# Antibody variants against bacterial acyl carrier protein

The target is bacterial acyl carrier protein: MPTLFERVRDVIVAQLKVKPEEVTPESHLIDDLRADSLDIVDLTIALEEAFSGDAEFEITEEDAENIRTVQDIIDFLREKGVPGD

The starting antibody Fv, numbered sequentially along each chain: VH: EVQLVQSGAEVKKPGESLKISCKGSGYTFSDDAIGWVRQMPGKGLEWMGYIFLKPSIIRYSEKFKVQVTISADKSISTAYLQWSSLKASDTAMYYCARIYISFDRGYYYDVWGQGTLVTVSS VL: DIVMTQTPLSLSVTPGQPASISCRSSQSLVYSRGITLFHWYLQKPGQSPQLLIYEASKRFSGVPDRFSGSGSGTDFTLKISRVEAEDVGVYYCMQMLQIPFTFGQGTKVEIK

Structure prediction before any mutation:
């Protein structure tokens, strides 16, 4: 079974077109993974859809401003009730 | 009122350089992206690329990636489109436009500049 | 690249009559539930393009209600219920689902 990190990494790889090895918990979405504002918007929607079976949530603009790293995504998902590591 | 004002028409010869501008007003320039669209005489619209300023990230259509440079100066709310060596086939109208991201997270070009006509002739 | 195909490429309309323009994309433009990154633009003679319909069916601010958009997935239609002289120009469909963003070829609408 994939870990929460592995599931998040797969979404990020698909949305940002980065290599899986570039994605670590410490990776900054903007500084390390080179996301622009459209990429971030696209990613928030992809995350909501990818984890809709685990929890129902919406990533607000305020939430997105507080999400900077891959670990921030993992922490956010846990707070919303997504089970994992 | 949100406005994009482009620099004036240009008449150039092949091999010359050119930098045209798009100045935004009526909104926080650094919050949105500016895209560039080409329209060759009598032809349709072609997306060339865009620039975001927060952070500074540029995306190009592969067709235009080696032909032009997109840049901006956020201190004067201005985006630029630049050629190092113009060709006759660069003769076209060039528009800038703002990408607006709506509440539902859809996005679209909502405000367009008036266009800059570039004529390259020998 | 996502190819956008418009039909017809030219349309001559009697004033007051309806007009319909179709656009087909080479792949689905659905972005999320209820959102399709497909838009219609009008370029009037000598003017910049202007937004008419965003997200397939939503009328942009100030656009008359005689304009309506429909469709989802790959097939989209712009309808003008009663064409007026000010509606003359070239209509473009556009996708913004993936870069490069692409336009249809344009449909020139004229009054006969």

All structures here are computed, and every effect on binding is a prediction drawn from the modelled interface, not a measurement.

## Round 1: heavy P55F

Heavy P55F is expected to hurt, so the starting design remains the reference. The proline, in CDR-H2, rests against target I30, and with phenylalanine the complex cannot be modelled reliably. The larger ring may fit poorly in this setting, or the loop may miss proline's rigidity.

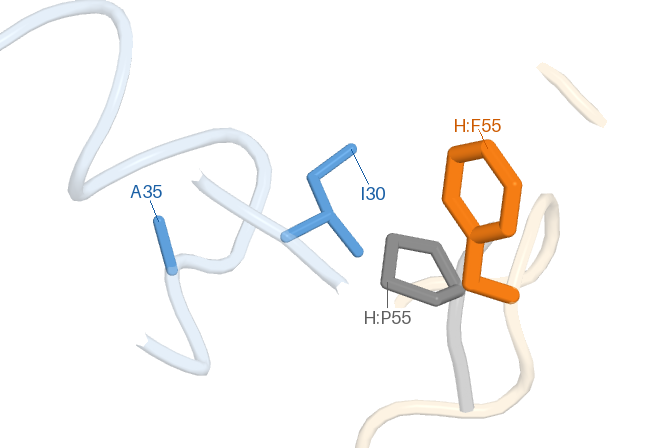
Heavy P55F near target I30 and A35, with the old side chain gray, the new one orange and target residues blue. In every panel, a dashed line is a polar contact in that particular model; only those that persist from model to model count as bonds in the text.

## Round 2: heavy F52R + I99Q

Together, heavy F52R + I99Q are expected to hurt badly. Heavy F52 lies against target D36, S37 and L38, and heavy I99 in CDR-H3 also meets that leucine. The variant's placement is uncertain, but polar replacements plausibly make poor partners for a hydrophobic side chain.

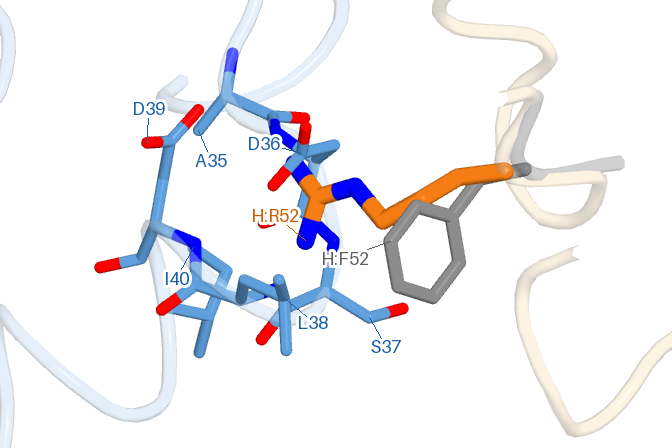
Heavy F52R, overlaid on the reference pose, beside target D36, S37 and L38.

## Round 3: heavy Y107H

Heavy Y107H is expected to hurt. This CDR-H3 tyrosine touches target L38 and hydrogen-bonds to target D42. Histidine keeps the leucine contact but loses the bond, probably because it is shorter. Nearby, heavy R105 loses its salt bridge to target E58.

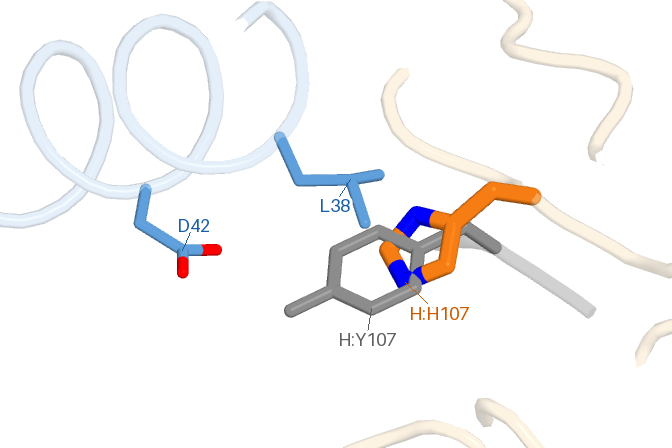
Heavy Y107H with target L38 and D42.

## Round 4: heavy K54Y + Y107I

The pair heavy K54Y + Y107I is also expected to hurt. Either residue at heavy 54 only grazes the target. Heavy I107 still meets target L38 but has no hydroxyl for target D42. That echoes round 3, although other contacts shift and neither change is isolated.

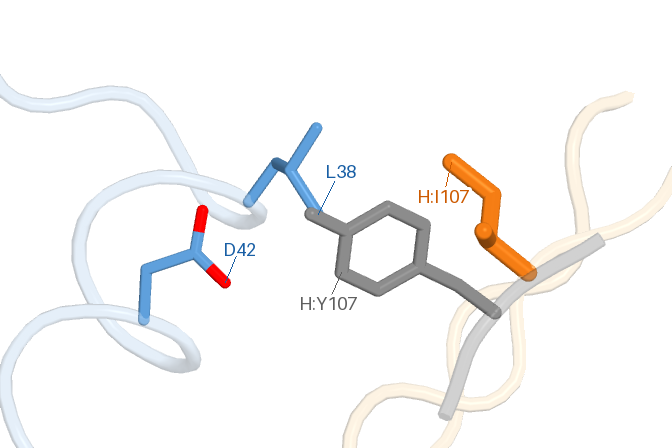
Heavy Y107I with target L38 and D42.

## Round 5: light Y31D + S32N

Light Y31D + S32N is expected to hurt severely. Both original CDR-L1 residues lean on target I45, and light Y31 hydrogen-bonds to target D42. No dependable structure emerges, so repulsion between the new aspartate and target D42 is only a likely explanation.

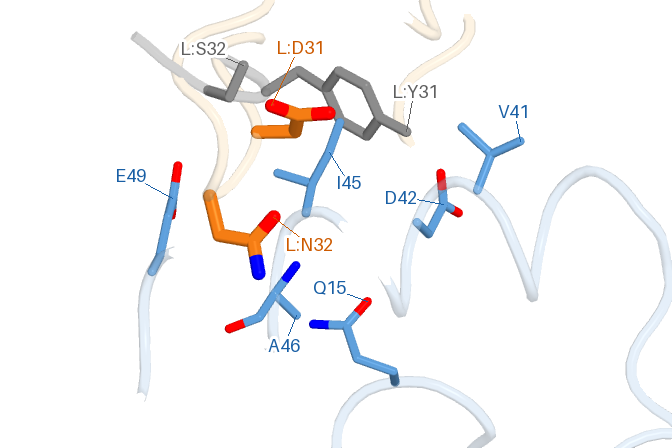
Light Y31D + S32N, overlaid on the reference pose, near target D42, I45 and E49.

## Round 6: heavy R59Y + Y107K

Combining heavy R59Y + Y107K is expected to hurt greatly. Heavy R59, in CDR-H2, forms salt bridges with target D36 and D39 and hydrogen-bonds to the backbone of target R34. Tyrosine lacks that charge, while lysine removes the ring beside target L38. The resulting arrangement is uncertain, and either loss could matter.

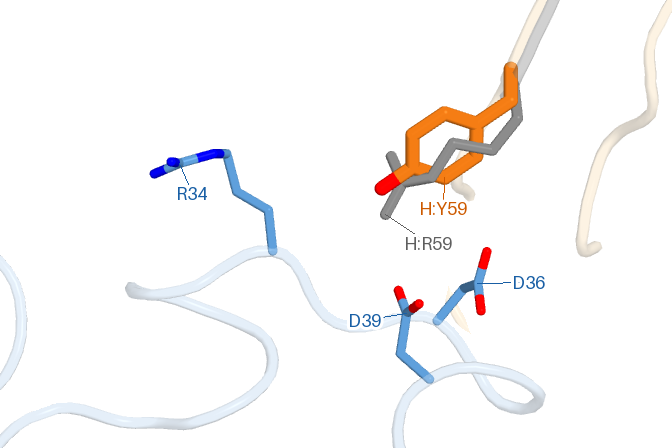
Heavy R59Y, overlaid on the reference pose, with target R34, D36 and D39.

## Round 7: heavy R59I

On its own, heavy R59I is expected to hurt badly. Isoleucine can supply neither the salt bridges nor the hydrogen bond, and the antibody is no longer placed convincingly. This single change suggests that the arginine's pairing with target D36 and D39 anchors the interface.

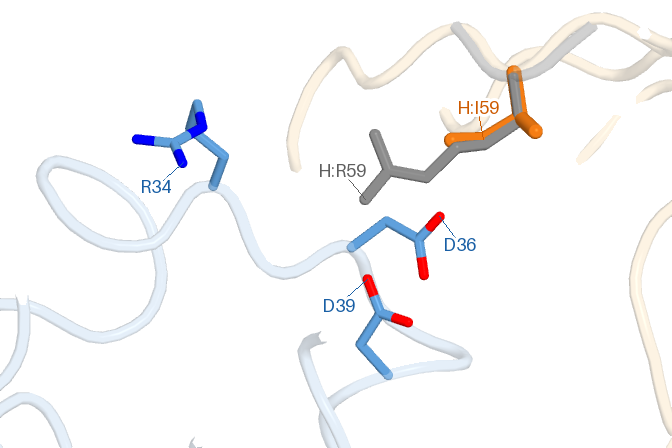
Heavy R59I, overlaid on the reference pose, with target R34, D36 and D39.

## Round 8: heavy I99F + R105Y

Heavy I99F + R105Y is expected to hurt a great deal. Heavy R105, in CDR-H3, lies along target V41 and I45, hydrogen-bonds to target T44 and pairs with target E48 and E58. Tyrosine cannot form salt bridges, and phenylalanine may crowd target L38, but the model is too uncertain to tell which matters.

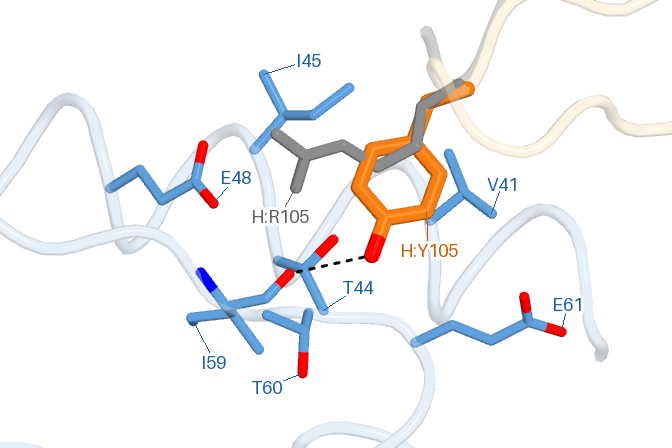
Heavy R105Y among target V41, T44, I45 and E48.

## Round 9: light Y31R

Light Y31R is expected to help, and this variant becomes the reference. Arginine keeps the contact with target I45 and replaces the hydrogen bond to target D42 with a salt bridge. A long side chain with a positive tip seems to suit a helix that sets a hydrophobic residue beside an acid. Round 5, which included a negative charge here, fits that reading.

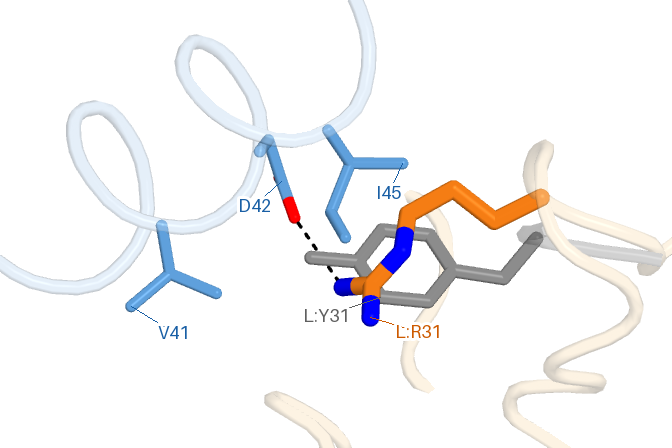
Light Y31R with target V41, D42 and I45.

## Round 10: light S32N + R33N

Light S32N + R33N is expected to hurt sharply. In the new reference, light S32 hydrogen-bonds to target E49, while light R33 touches target I45 and forms a salt bridge with target E48. The variant has no reliable placement. Short, neutral asparagine probably cannot replace the arginine, though the serine change may contribute.

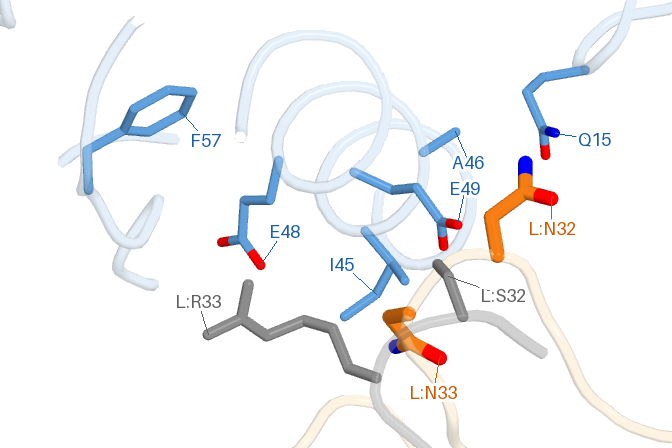
Light S32N + R33N, overlaid on the reference pose, near target I45, E48 and E49.

## Round 11: heavy F52N + I99M

The changes heavy F52N + I99M are expected to hurt. Asparagine gains a hydrogen bond to target S37 but leaves target L38, which methionine still touches. Heavy R59 also loses its bonds to target R34 and D36, and that disturbance may outweigh the local gain.

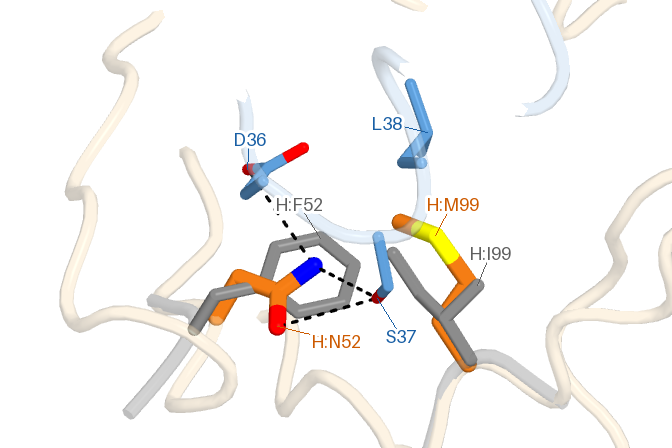
Heavy F52N + I99M at target D36, S37 and L38, with the reference binder overlaid on the new pose.

## Round 12: heavy R59T + R105N

Heavy R59T + R105N is expected to hurt severely. Both arginines pair with target acids, and both become short and neutral. No trustworthy complex results, which agrees with round 7 but does not separate their contributions.

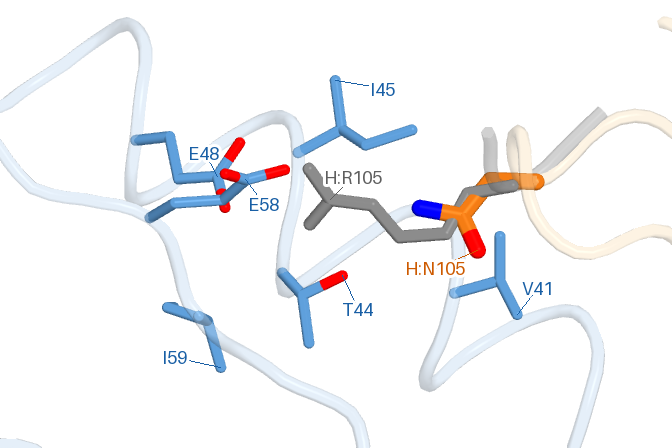
Heavy R105N among target V41, T44, I45, E48 and E58.

## Round 13: heavy I57K + light R33H

Taken together, heavy I57K + light R33H are expected to hurt. The CDR-H2 lysine keeps isoleucine's contact with target D36 but brings a positive charge close to target R34. Histidine gives up the arginine's hold on target I45 and E48. Repulsion, lost contacts or both could be responsible.

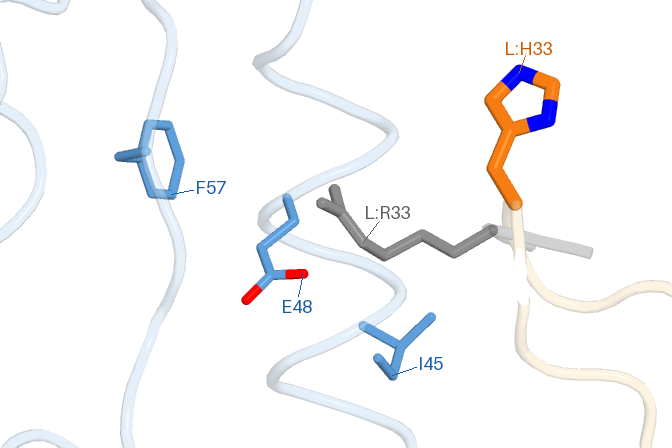
Light R33H with target I45, E48 and F57.

## Round 14: heavy Y50Q

Heavy Y50Q is expected to make little difference, and the reference keeps tyrosine. That CDR-H2 residue hydrogen-bonds to target D36 and touches target L38, whereas glutamine merely brushes the leucine. The contacts do not explain why the loss is tolerated.

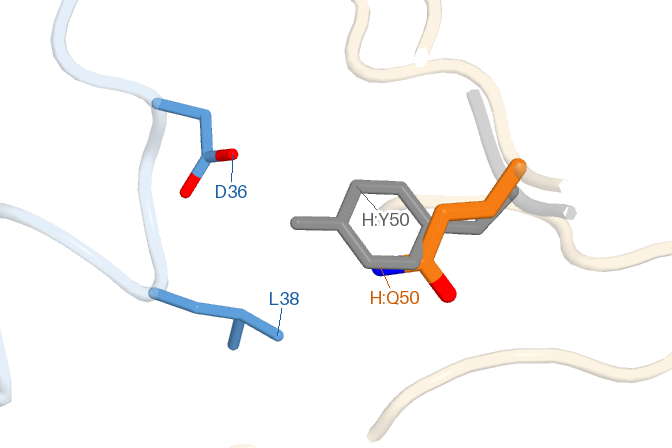
Heavy Y50Q with target D36 and L38.

## Round 15: heavy F52D + light F38L

Heavy F52D + light F38L is expected to help, and both changes enter the reference. Aspartate gives up target L38 but hydrogen-bonds to the side chain and backbone of target S37. Aspartate often suits the exposed backbone at the start of a helix, which may offset its closeness to the negative target D36. Light 38 makes no lasting target contact either way, but an indirect contribution remains possible.

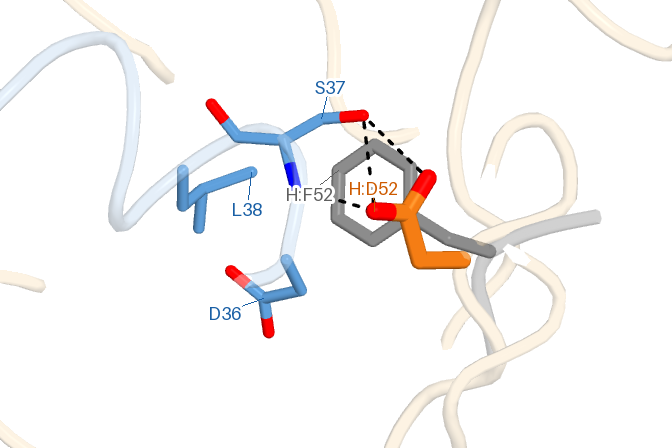
Heavy F52D with target D36, S37 and L38.

## Round 16: heavy D52N + R105S

The combination heavy D52N + R105S is expected to hurt greatly. Asparagine preserves the hydrogen bonds to target S37, while serine abandons the arginine's contacts with target V41, T44, I45 and E48. Heavy F103 gains contacts in that area, apparently without compensating. Losing the arginine is the likelier cause, though it is not tested alone.

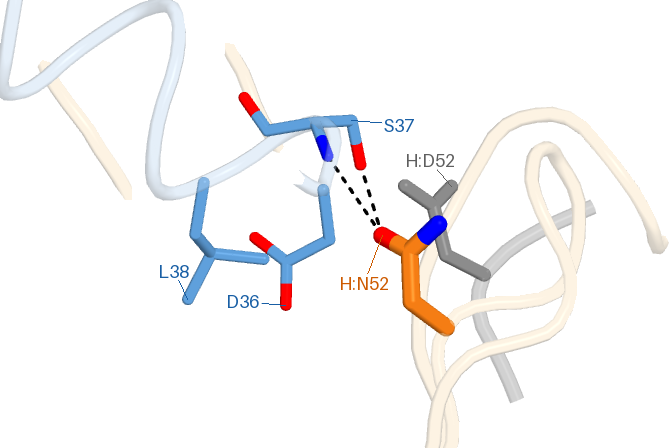
Heavy D52N with target D36, S37 and L38.

## Round 17: heavy A33I + P55F

Heavy A33I + P55F is expected to help, and the reference takes on both. In CDR-H1, isoleucine reaches target L38, where alanine has no steady contact. Phenylalanine keeps proline's contacts with target I30 and D36 and adds target S37.

Heavy P55F alone is expected to hurt in round 1. Its effect may depend on neighbors such as the smaller heavy D52, or heavy I33 may outweigh a continuing cost.

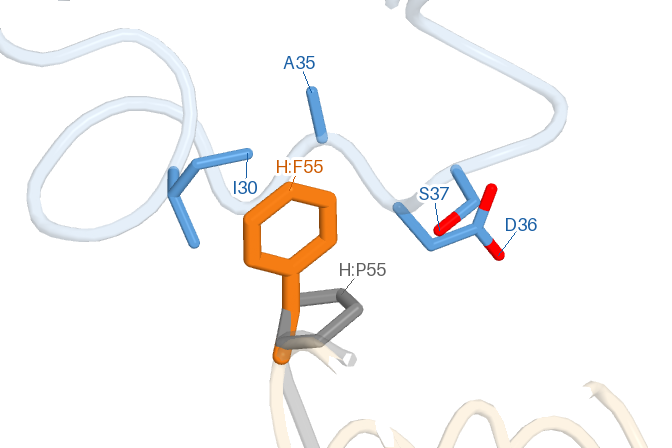
Heavy P55F with target I30, A35, D36 and S37.

## Round 18: light F101Y

Light F101Y is expected neither to help nor to hurt, so it is not kept. Either ring at this CDR-L3 position only skims target L38. A hydrogen bond appears between light S32 and target E49, with no evident benefit.

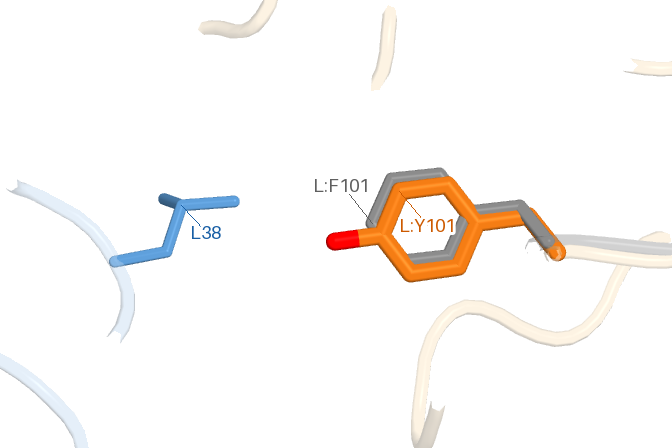
Light F101Y beside target L38.

## The resulting design

The best design overall carries heavy A33I + F52D + P55F and light Y31R + F38L. Together these changes are expected to help greatly relative to the start, and the interface is modelled with confidence.

Its sequence: VH: EVQLVQSGAEVKKPGESLKISCKGSGYTFSDDIIGWVRQMPGKGLEWMGYIDLKFSIIRYSEKFKVQVTISADKSISTAYLQWSSLKASDTAMYYCARIYISFDRGYYYDVWGQGTLVTVSS VL: DIVMTQTPLSLSVTPGQPASISCRSSQSLVRSRGITLLHWYLQKPGQSPQLLIYEASKRFSGVPDRFSGSGSGTDFTLKISRVEAEDVGVYYCMQMLQIPFTFGQGTKVEIK

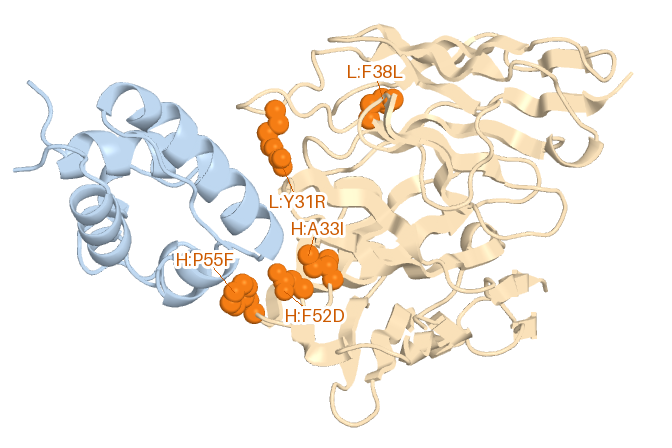
The whole final complex, with the target pale blue, the binder pale orange and side chains that differ from the start as orange spheres.

## What this target wants from a binder

The predictions favor long, positive side chains facing the target's acids: heavy R59 at target D36 and D39, light R31 at target D42, and heavy R105 and light R33 at target E48. The last three also lie against target I45. Single changes support heavy R59 and light R31, while the evidence for the others comes from pairs.

Around target L38, the favored design places hydrophobic residues: heavy I33, I99 and I101, along with heavy Y107, whose hydroxyl reaches target D42. It offers target S37 a small hydrogen-bond acceptor, heavy D52, and in that setting accommodates heavy F55 against target I30. Heavy 50 and light 101 each tolerate the one alternative tried.

The predictions argue against neutralizing the interface arginines or shortening heavy Y107 and, less directly, against an acid at light 31 or a positive charge beside target R34. Like charges can still sit close together, as heavy D52 and target D36 do, perhaps when hydrogen bonds repay the cost.